Designing a minibinder for a HEPN domain-containing protein from Sedimentibacter

Target sequence: MATYLEIAENEYKFLIETLEIGDYANVAYKSQQASEKYLKHLVEIKGEPSKNVRELLHTHSLQSLYRYLKNTLDIEIELDISELSLLTSLYYDVRYPNINYFIPDKREAMLYIEITKEIRRKVLAIIEE

Starting binder sequence: MDRAELLMRVLERRFRRHARSGPAGRRRAEAFVLEVLEEMAPRVSRSESRRFLRRFARLRAAA

All structures and binding effects described here are computational predictions, and none was measured experimentally.

1. The starting binder is the first working design. Its V10, in helix 1, rests against target L86 and E108, while its R58, in helix 3, has no lasting target contact. What do V10A and R58A do together? Result: The prediction is essentially unchanged, and the working design stays. A10 still meets E108 but no longer L86, and A58 remains out of contact. Neither larger side chain appears essential.

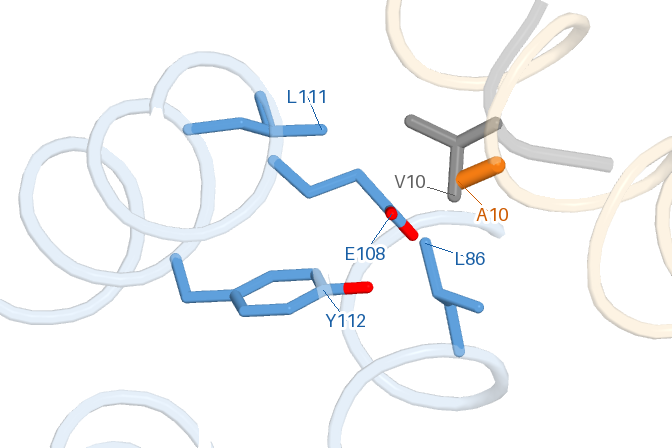
V10A with target L86, E108, L111 and Y112; close-ups show the old side chain in gray, the new one in orange and target residues in blue. Each close-up shows one of several predicted models, with close polar atoms joined by dashes; some don't hold up in repeat predictions, and the text doesn't count them.

2. Binder R17 lies against target F102. In helix 2, binder E39 touches target I81 and S82 and hydrogen-bonds to S85. How does a variant with R17T and E39N compare? Result: It comes out about level in the prediction and is not adopted. T17 only grazes F102, while N39 keeps the contacts of the glutamate. A neutral amide can evidently supply the hydrogen bond to S85.

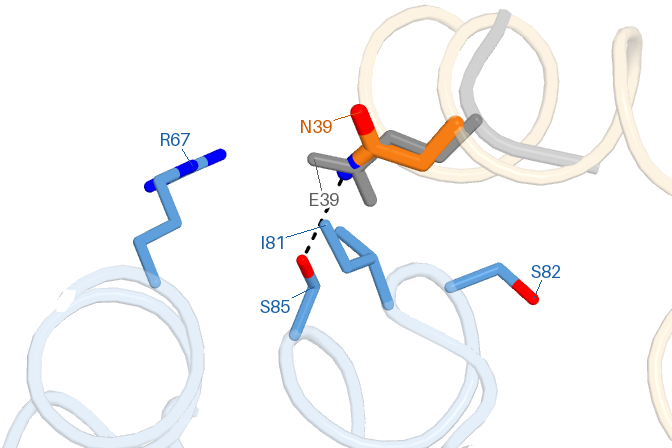
E39N with target R67, I81, S82 and S85.

3. Binder S21, in helix 1, makes no consistent contact with the target. What follows from S21L? Result: Predicted binding hardly moves, so S21 stays. The leucine brushes target I99 and N100, and binder R17 gains a salt bridge to target E108, but these additions bring no clear benefit.

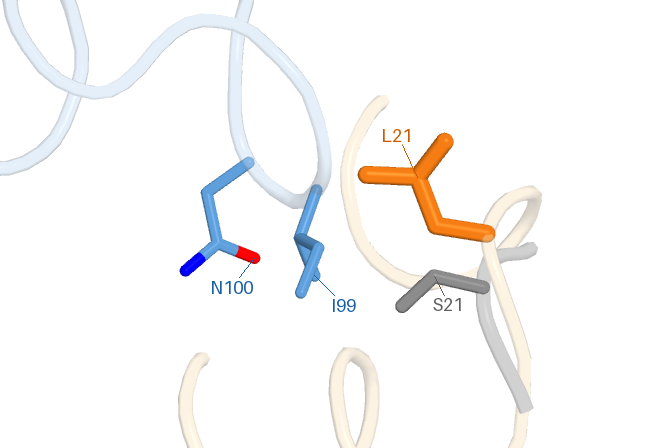
S21L with target I99 and N100.

4. Binder R14 hydrogen-bonds to target S89 and forms a salt bridge with D93. A turn further along helix 1, binder H18 lightly touches target D93 and F102. What is the effect of R14Y with H18N? Result: The modelled interface deteriorates, and both edits are dropped. Y14 only skims D93, and N18 has no lasting contact. Losing the polar links may contribute, but the edits cannot be judged separately.

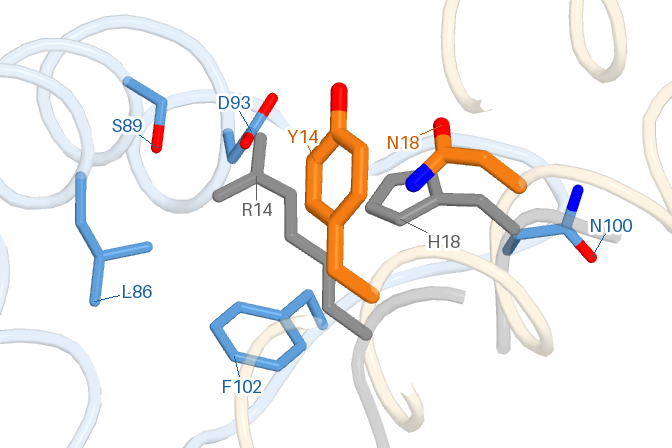
R14Y and H18N with target L86, S89, D93, N100 and F102.

5. The next variant combines H18R, at the light contact with target D93 and F102, and E39H, beside target I81, S82 and S85. How does it fare? Result: It is predicted to bind far worse and is discarded. R18 gains a salt bridge to D93, while H39 touches I81 and S82 without bonding to S85. That lost hydrogen bond, which asparagine preserves, is a possible cause, though an arginine crowded beside binder R14 could also be responsible.

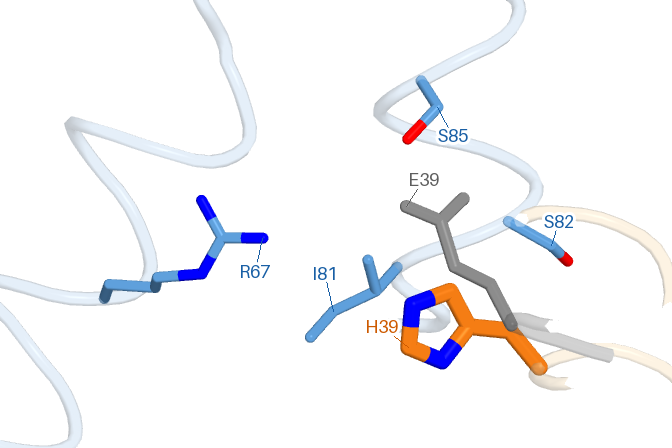
E39H with target R67, I81, S82 and S85.

6. Binder R13 forms salt bridges with target D105 and E108. At the other side of the site, R43 in binder helix 2 lies against target D80 and pairs with its charge. What happens with R13Y and R43K? Result: The variant falls behind in the prediction and is set aside. Y13 retains only a contact with E108, and K43 barely reaches L79 and D80. Lysine keeps the charge without reproducing the salt bridge, although either edit could explain the decline.

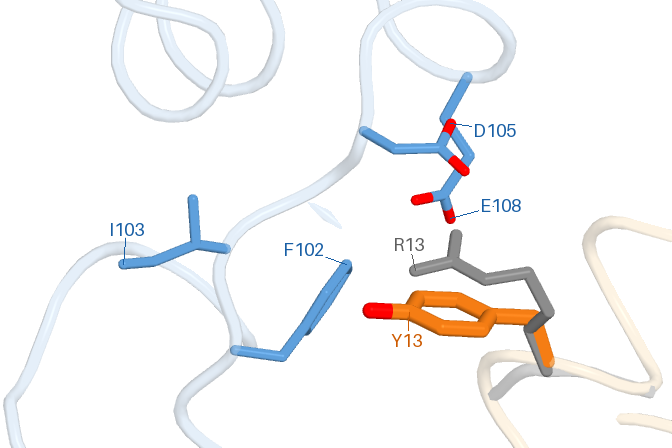
R13Y with target F102, I103, D105 and E108.

7. Near the start of helix 1, binder R3 lies against target E83 and L111 and forms salt bridges with E83 and E118. What does R3N do? Result: Predicted binding is far worse, and R3 stays. The variant cannot be placed reliably on the target, so its contacts are unknown. Asparagine is short and neutral, which suggests that this acidic patch needs the reach and charge of arginine.

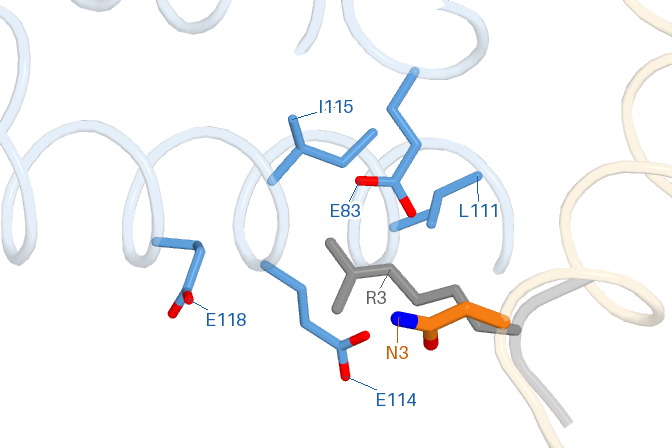
R3N with target E83, L111, E114, I115 and E118.

8. Binder R43 pairs with D80 in a target loop. How does R43W compare with the working design? Result: The modelled interface deteriorates, so the arginine is retained. Tryptophan spreads across target E78, L79 and D80 but cannot form a salt bridge. On this acidic loop, broader contact apparently does not replace a well-placed charge.

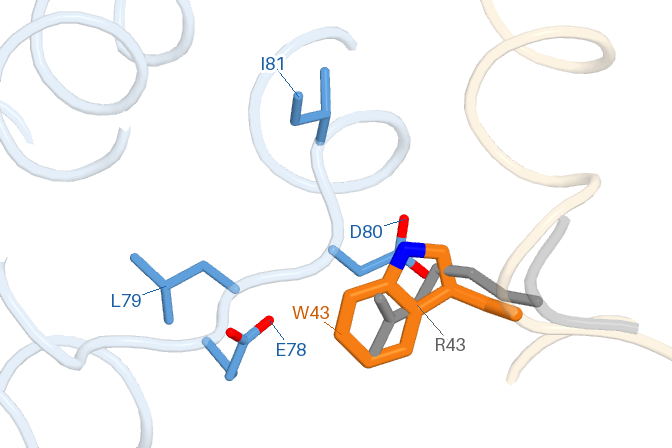
R43W with target E78, L79, D80 and I81.

9. Binder L6 sits against target R107 and L111, and F32 in binder helix 2 covers target S85, L86 and S89. What comes of L6I with F32Y? Result: The pair comes out far behind in the prediction and is rejected. I6 keeps the same partners. Y32 hydrogen-bonds to S89 but leaves S85 and L86. The added hydroxyl may displace the ring, though a cost from the branching of isoleucine cannot be excluded.

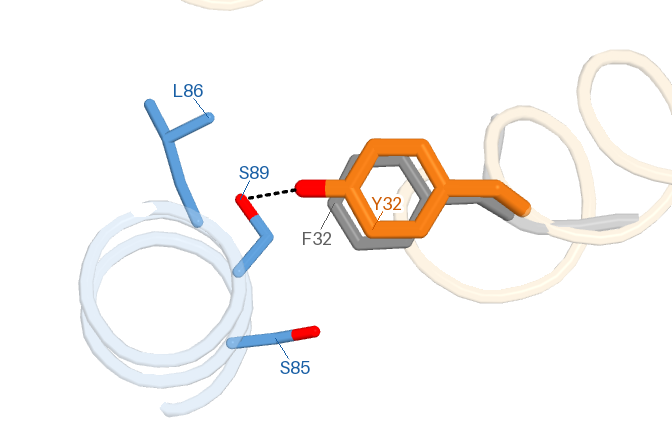
F32Y with target S85, L86 and S89.

10. What happens when F32G alone removes the binder ring that covers target S85, L86 and S89? Result: The variant is predicted to bind far worse, and F32 is kept. No dependable binding arrangement emerges. Glycine offers no side chain to cover L86 and tends to destabilize helices, so both the interface and the binder's fold may suffer.

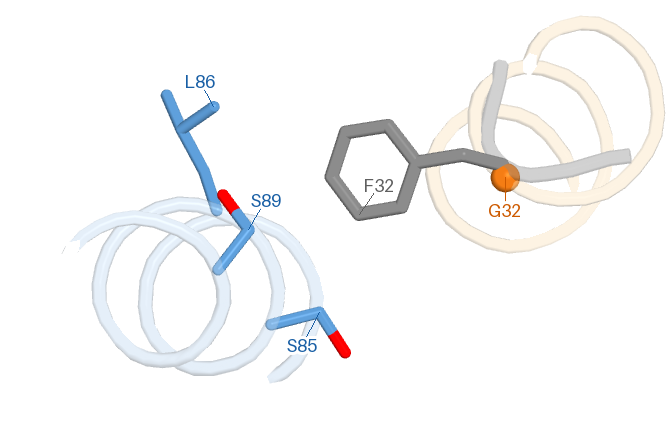
F32G with target S85, L86 and S89.

11. In helix 1, binder R9 sits close to target R107, which is also positively charged. What is the effect of R9Y? Result: The modelled interface improves, and this variant becomes the working design. Y9 lies against R107 and hydrogen-bonds to target D105, while binder V10 gains contact with target Y112. The likely explanation is that tyrosine removes a repulsion while offering a ring to the arginine and a hydrogen bond to the aspartate.

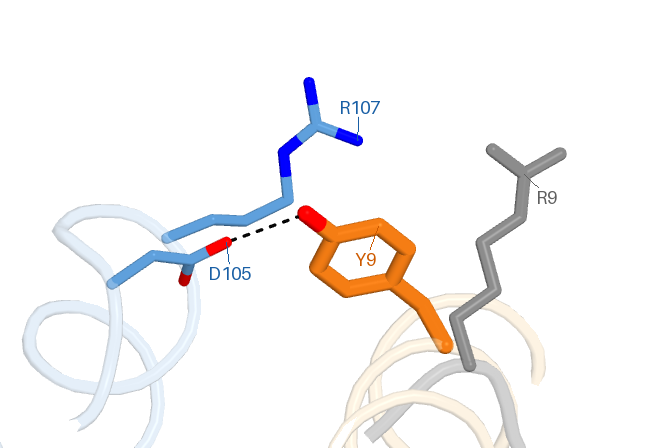
R9Y with target D105 and R107.

12. Binder V36 and M40, a turn apart in helix 2, both rest on target S82. How do V36I and M40I fare together? Result: Predicted binding becomes far worse, and neither edit is kept. I36 touches S82 and S85, while I40 scarcely meets S82. Extra bulk at 36 or a shorter, stiffer side chain at 40 may spoil the fit, but these small contact changes do not explain so large a decline.

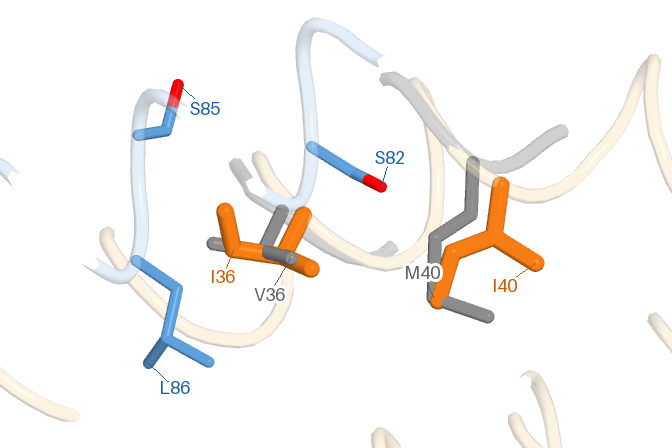
V36I and M40I with target S82, S85 and L86.

13. Binder R14 bonds to target S89 and D93, and binder F32 covers S85, L86 and S89. What follows from R14H with F32S? Result: This variant lands far behind in the prediction and is dropped. Neither new residue holds a target contact. Binder H18 and S21 now reach target N100 and I99, while binder R3, L7 and V10 lose packing against target E83, L86 and Y112, respectively, suggesting that helix 1 shifts. Given the F32G outcome, losing the ring may be enough to explain this.

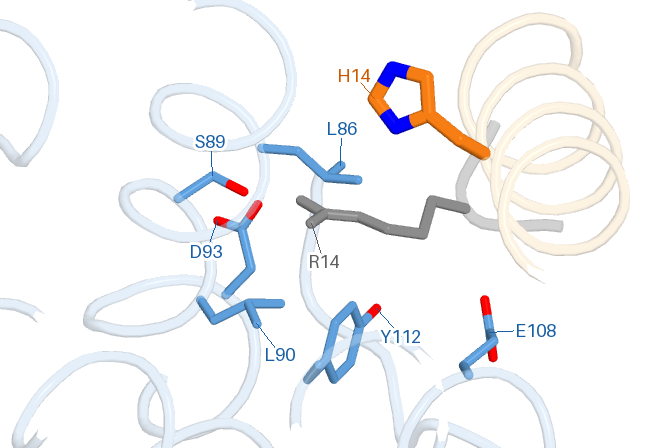
R14H with target L86, S89, L90, D93, E108 and Y112.

14. Binder R13 pairs with target D105 and E108, and its neighbor R14 bonds to S89 and D93. What do R13P and R14W do? Result: The modelled interface deteriorates sharply, leaving the working design in place. P13 grazes E108, and W14 lies against target L86. Binder R17 and H18 reach target N100, binder L7 moves from L86 to E83, and binder R3 loses packing against target E83 and L111. Proline probably distorts helix 1, though the bulk of tryptophan may contribute.

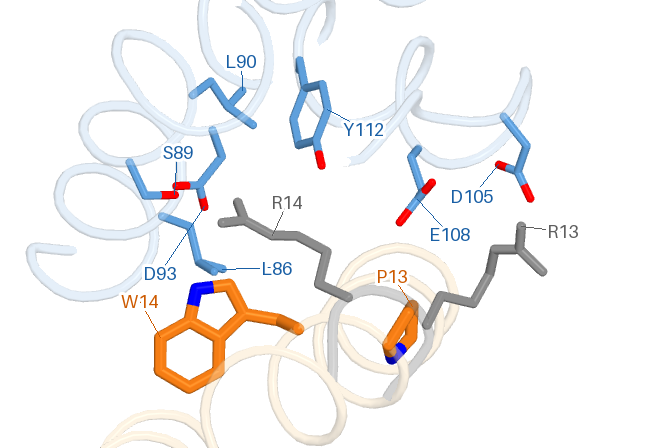
R14W and R13P with target L86, S89, L90, D93, D105, E108 and Y112.

15. What happens when R14M alone replaces the binder arginine that bonds to target S89 and D93? Result: Predicted binding stays about the same, and R14 is retained. M14 gives up the polar links and settles against target L86, which binder F32 no longer touches. Flexible nonpolar packing seems an adequate substitute, so the lost salt bridge alone is unlikely to explain the earlier declines involving position 14.

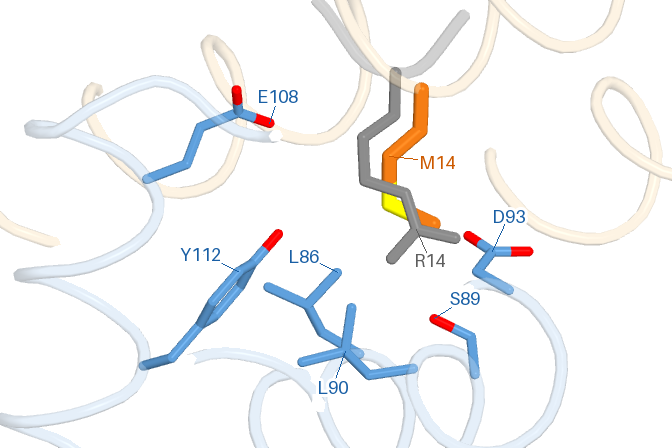
R14M with target L86, S89, L90, D93, E108 and Y112.

16. Binder R13 lies against target D105 and E108 and forms salt bridges with both. How does R13L compare? Result: The prediction shows no real difference, so the edit is not carried forward. L13 simply rests against E108. The salt bridges appear dispensable here, perhaps because exposed charges gain little by exchanging water for each other.

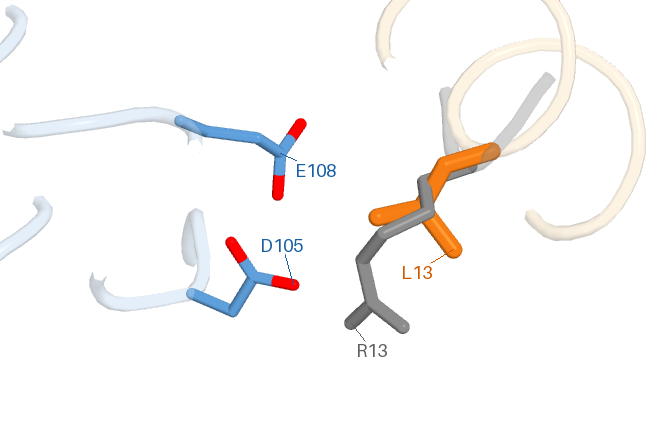
R13L with target D105 and E108.

17. In the working design, binder V10 touches target L86, E108, L111 and Y112, while binder S21 has no lasting contact. What do V10A and S21L do together? Result: The variant comes out ahead in the prediction and becomes the working design. A10 only lightly touches the same residues, and L21 now lies against target F102. Binder R17 and R20 gain contact with target Y101, while binder R3 leaves L111. A smaller residue at 10 may let helix 1 settle toward this aromatic loop. Neither edit gave a gain in its earlier variant, so the benefit may depend on their pairing or on Y9.

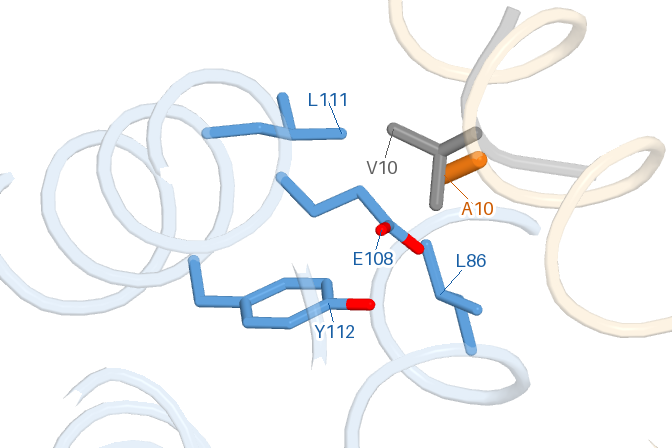
V10A with target L86, E108, L111 and Y112.

18. Binder R20 rests on target Y101, while A61 in binder helix 3 makes no consistent target contact. What is the effect of R20A with A61R? Result: The modelled interface is about as good as before, and the working design is unchanged. A20 still touches Y101, and R61 finds no target partner. The long side chain at 20 seems unnecessary for this contact.

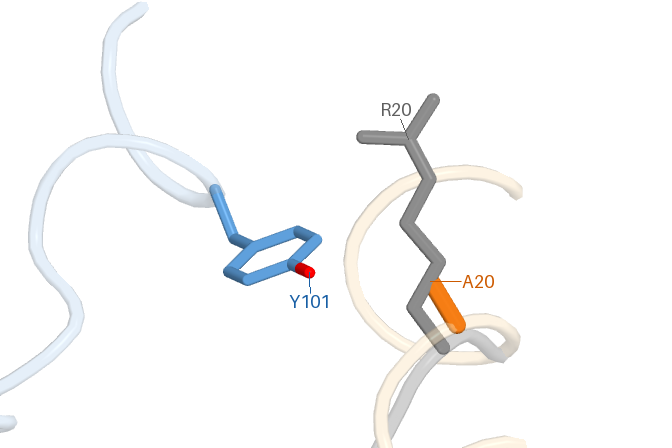
R20A with target Y101.

The best design overall is variant 17, carrying R9Y, V10A and S21L. It is predicted to bind far better than the starting binder, and its interface is modelled with confidence.

Final binder sequence: MDRAELLMYALERRFRRHARLGPAGRRRAEAFVLEVLEEMAPRVSRSESRRFLRRFARLRAAA

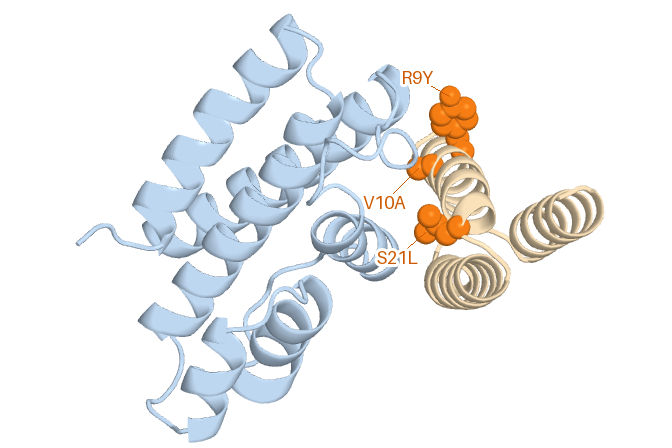
The whole final complex, with the target in pale blue, the binder in pale orange and side chains that differ from the start as orange spheres.

For this target, the predictions favor an interface built from binder helices 1 and 2. The clearest requirements are arginine at 3 for target E83 and E118, phenylalanine at 32 over target S85, L86 and S89, and arginine at 43 for target D80. They also favor tyrosine at 9 beside target D105 and R107, together with the pairing of a small alanine at 10 and a leucine at 21 that reaches target F102.

On less direct evidence, they favor keeping binder L6 against target R107 and L111, V36 and M40 against target S82, and glutamate or asparagine at 39 to hydrogen-bond with target S85. Binder positions 13 and 14 tolerate leucine and methionine, respectively, and positions 17 and 20 appear to accept shorter side chains.

The predictions argue against a positive charge at 9 facing target R107, a short neutral residue at 3, tryptophan at 43 and loss of the ring at 32. Proline within helix 1, tyrosine at 32 and paired isoleucines at 36 and 40 also look unfavorable, though each appears only in a variant with two edits.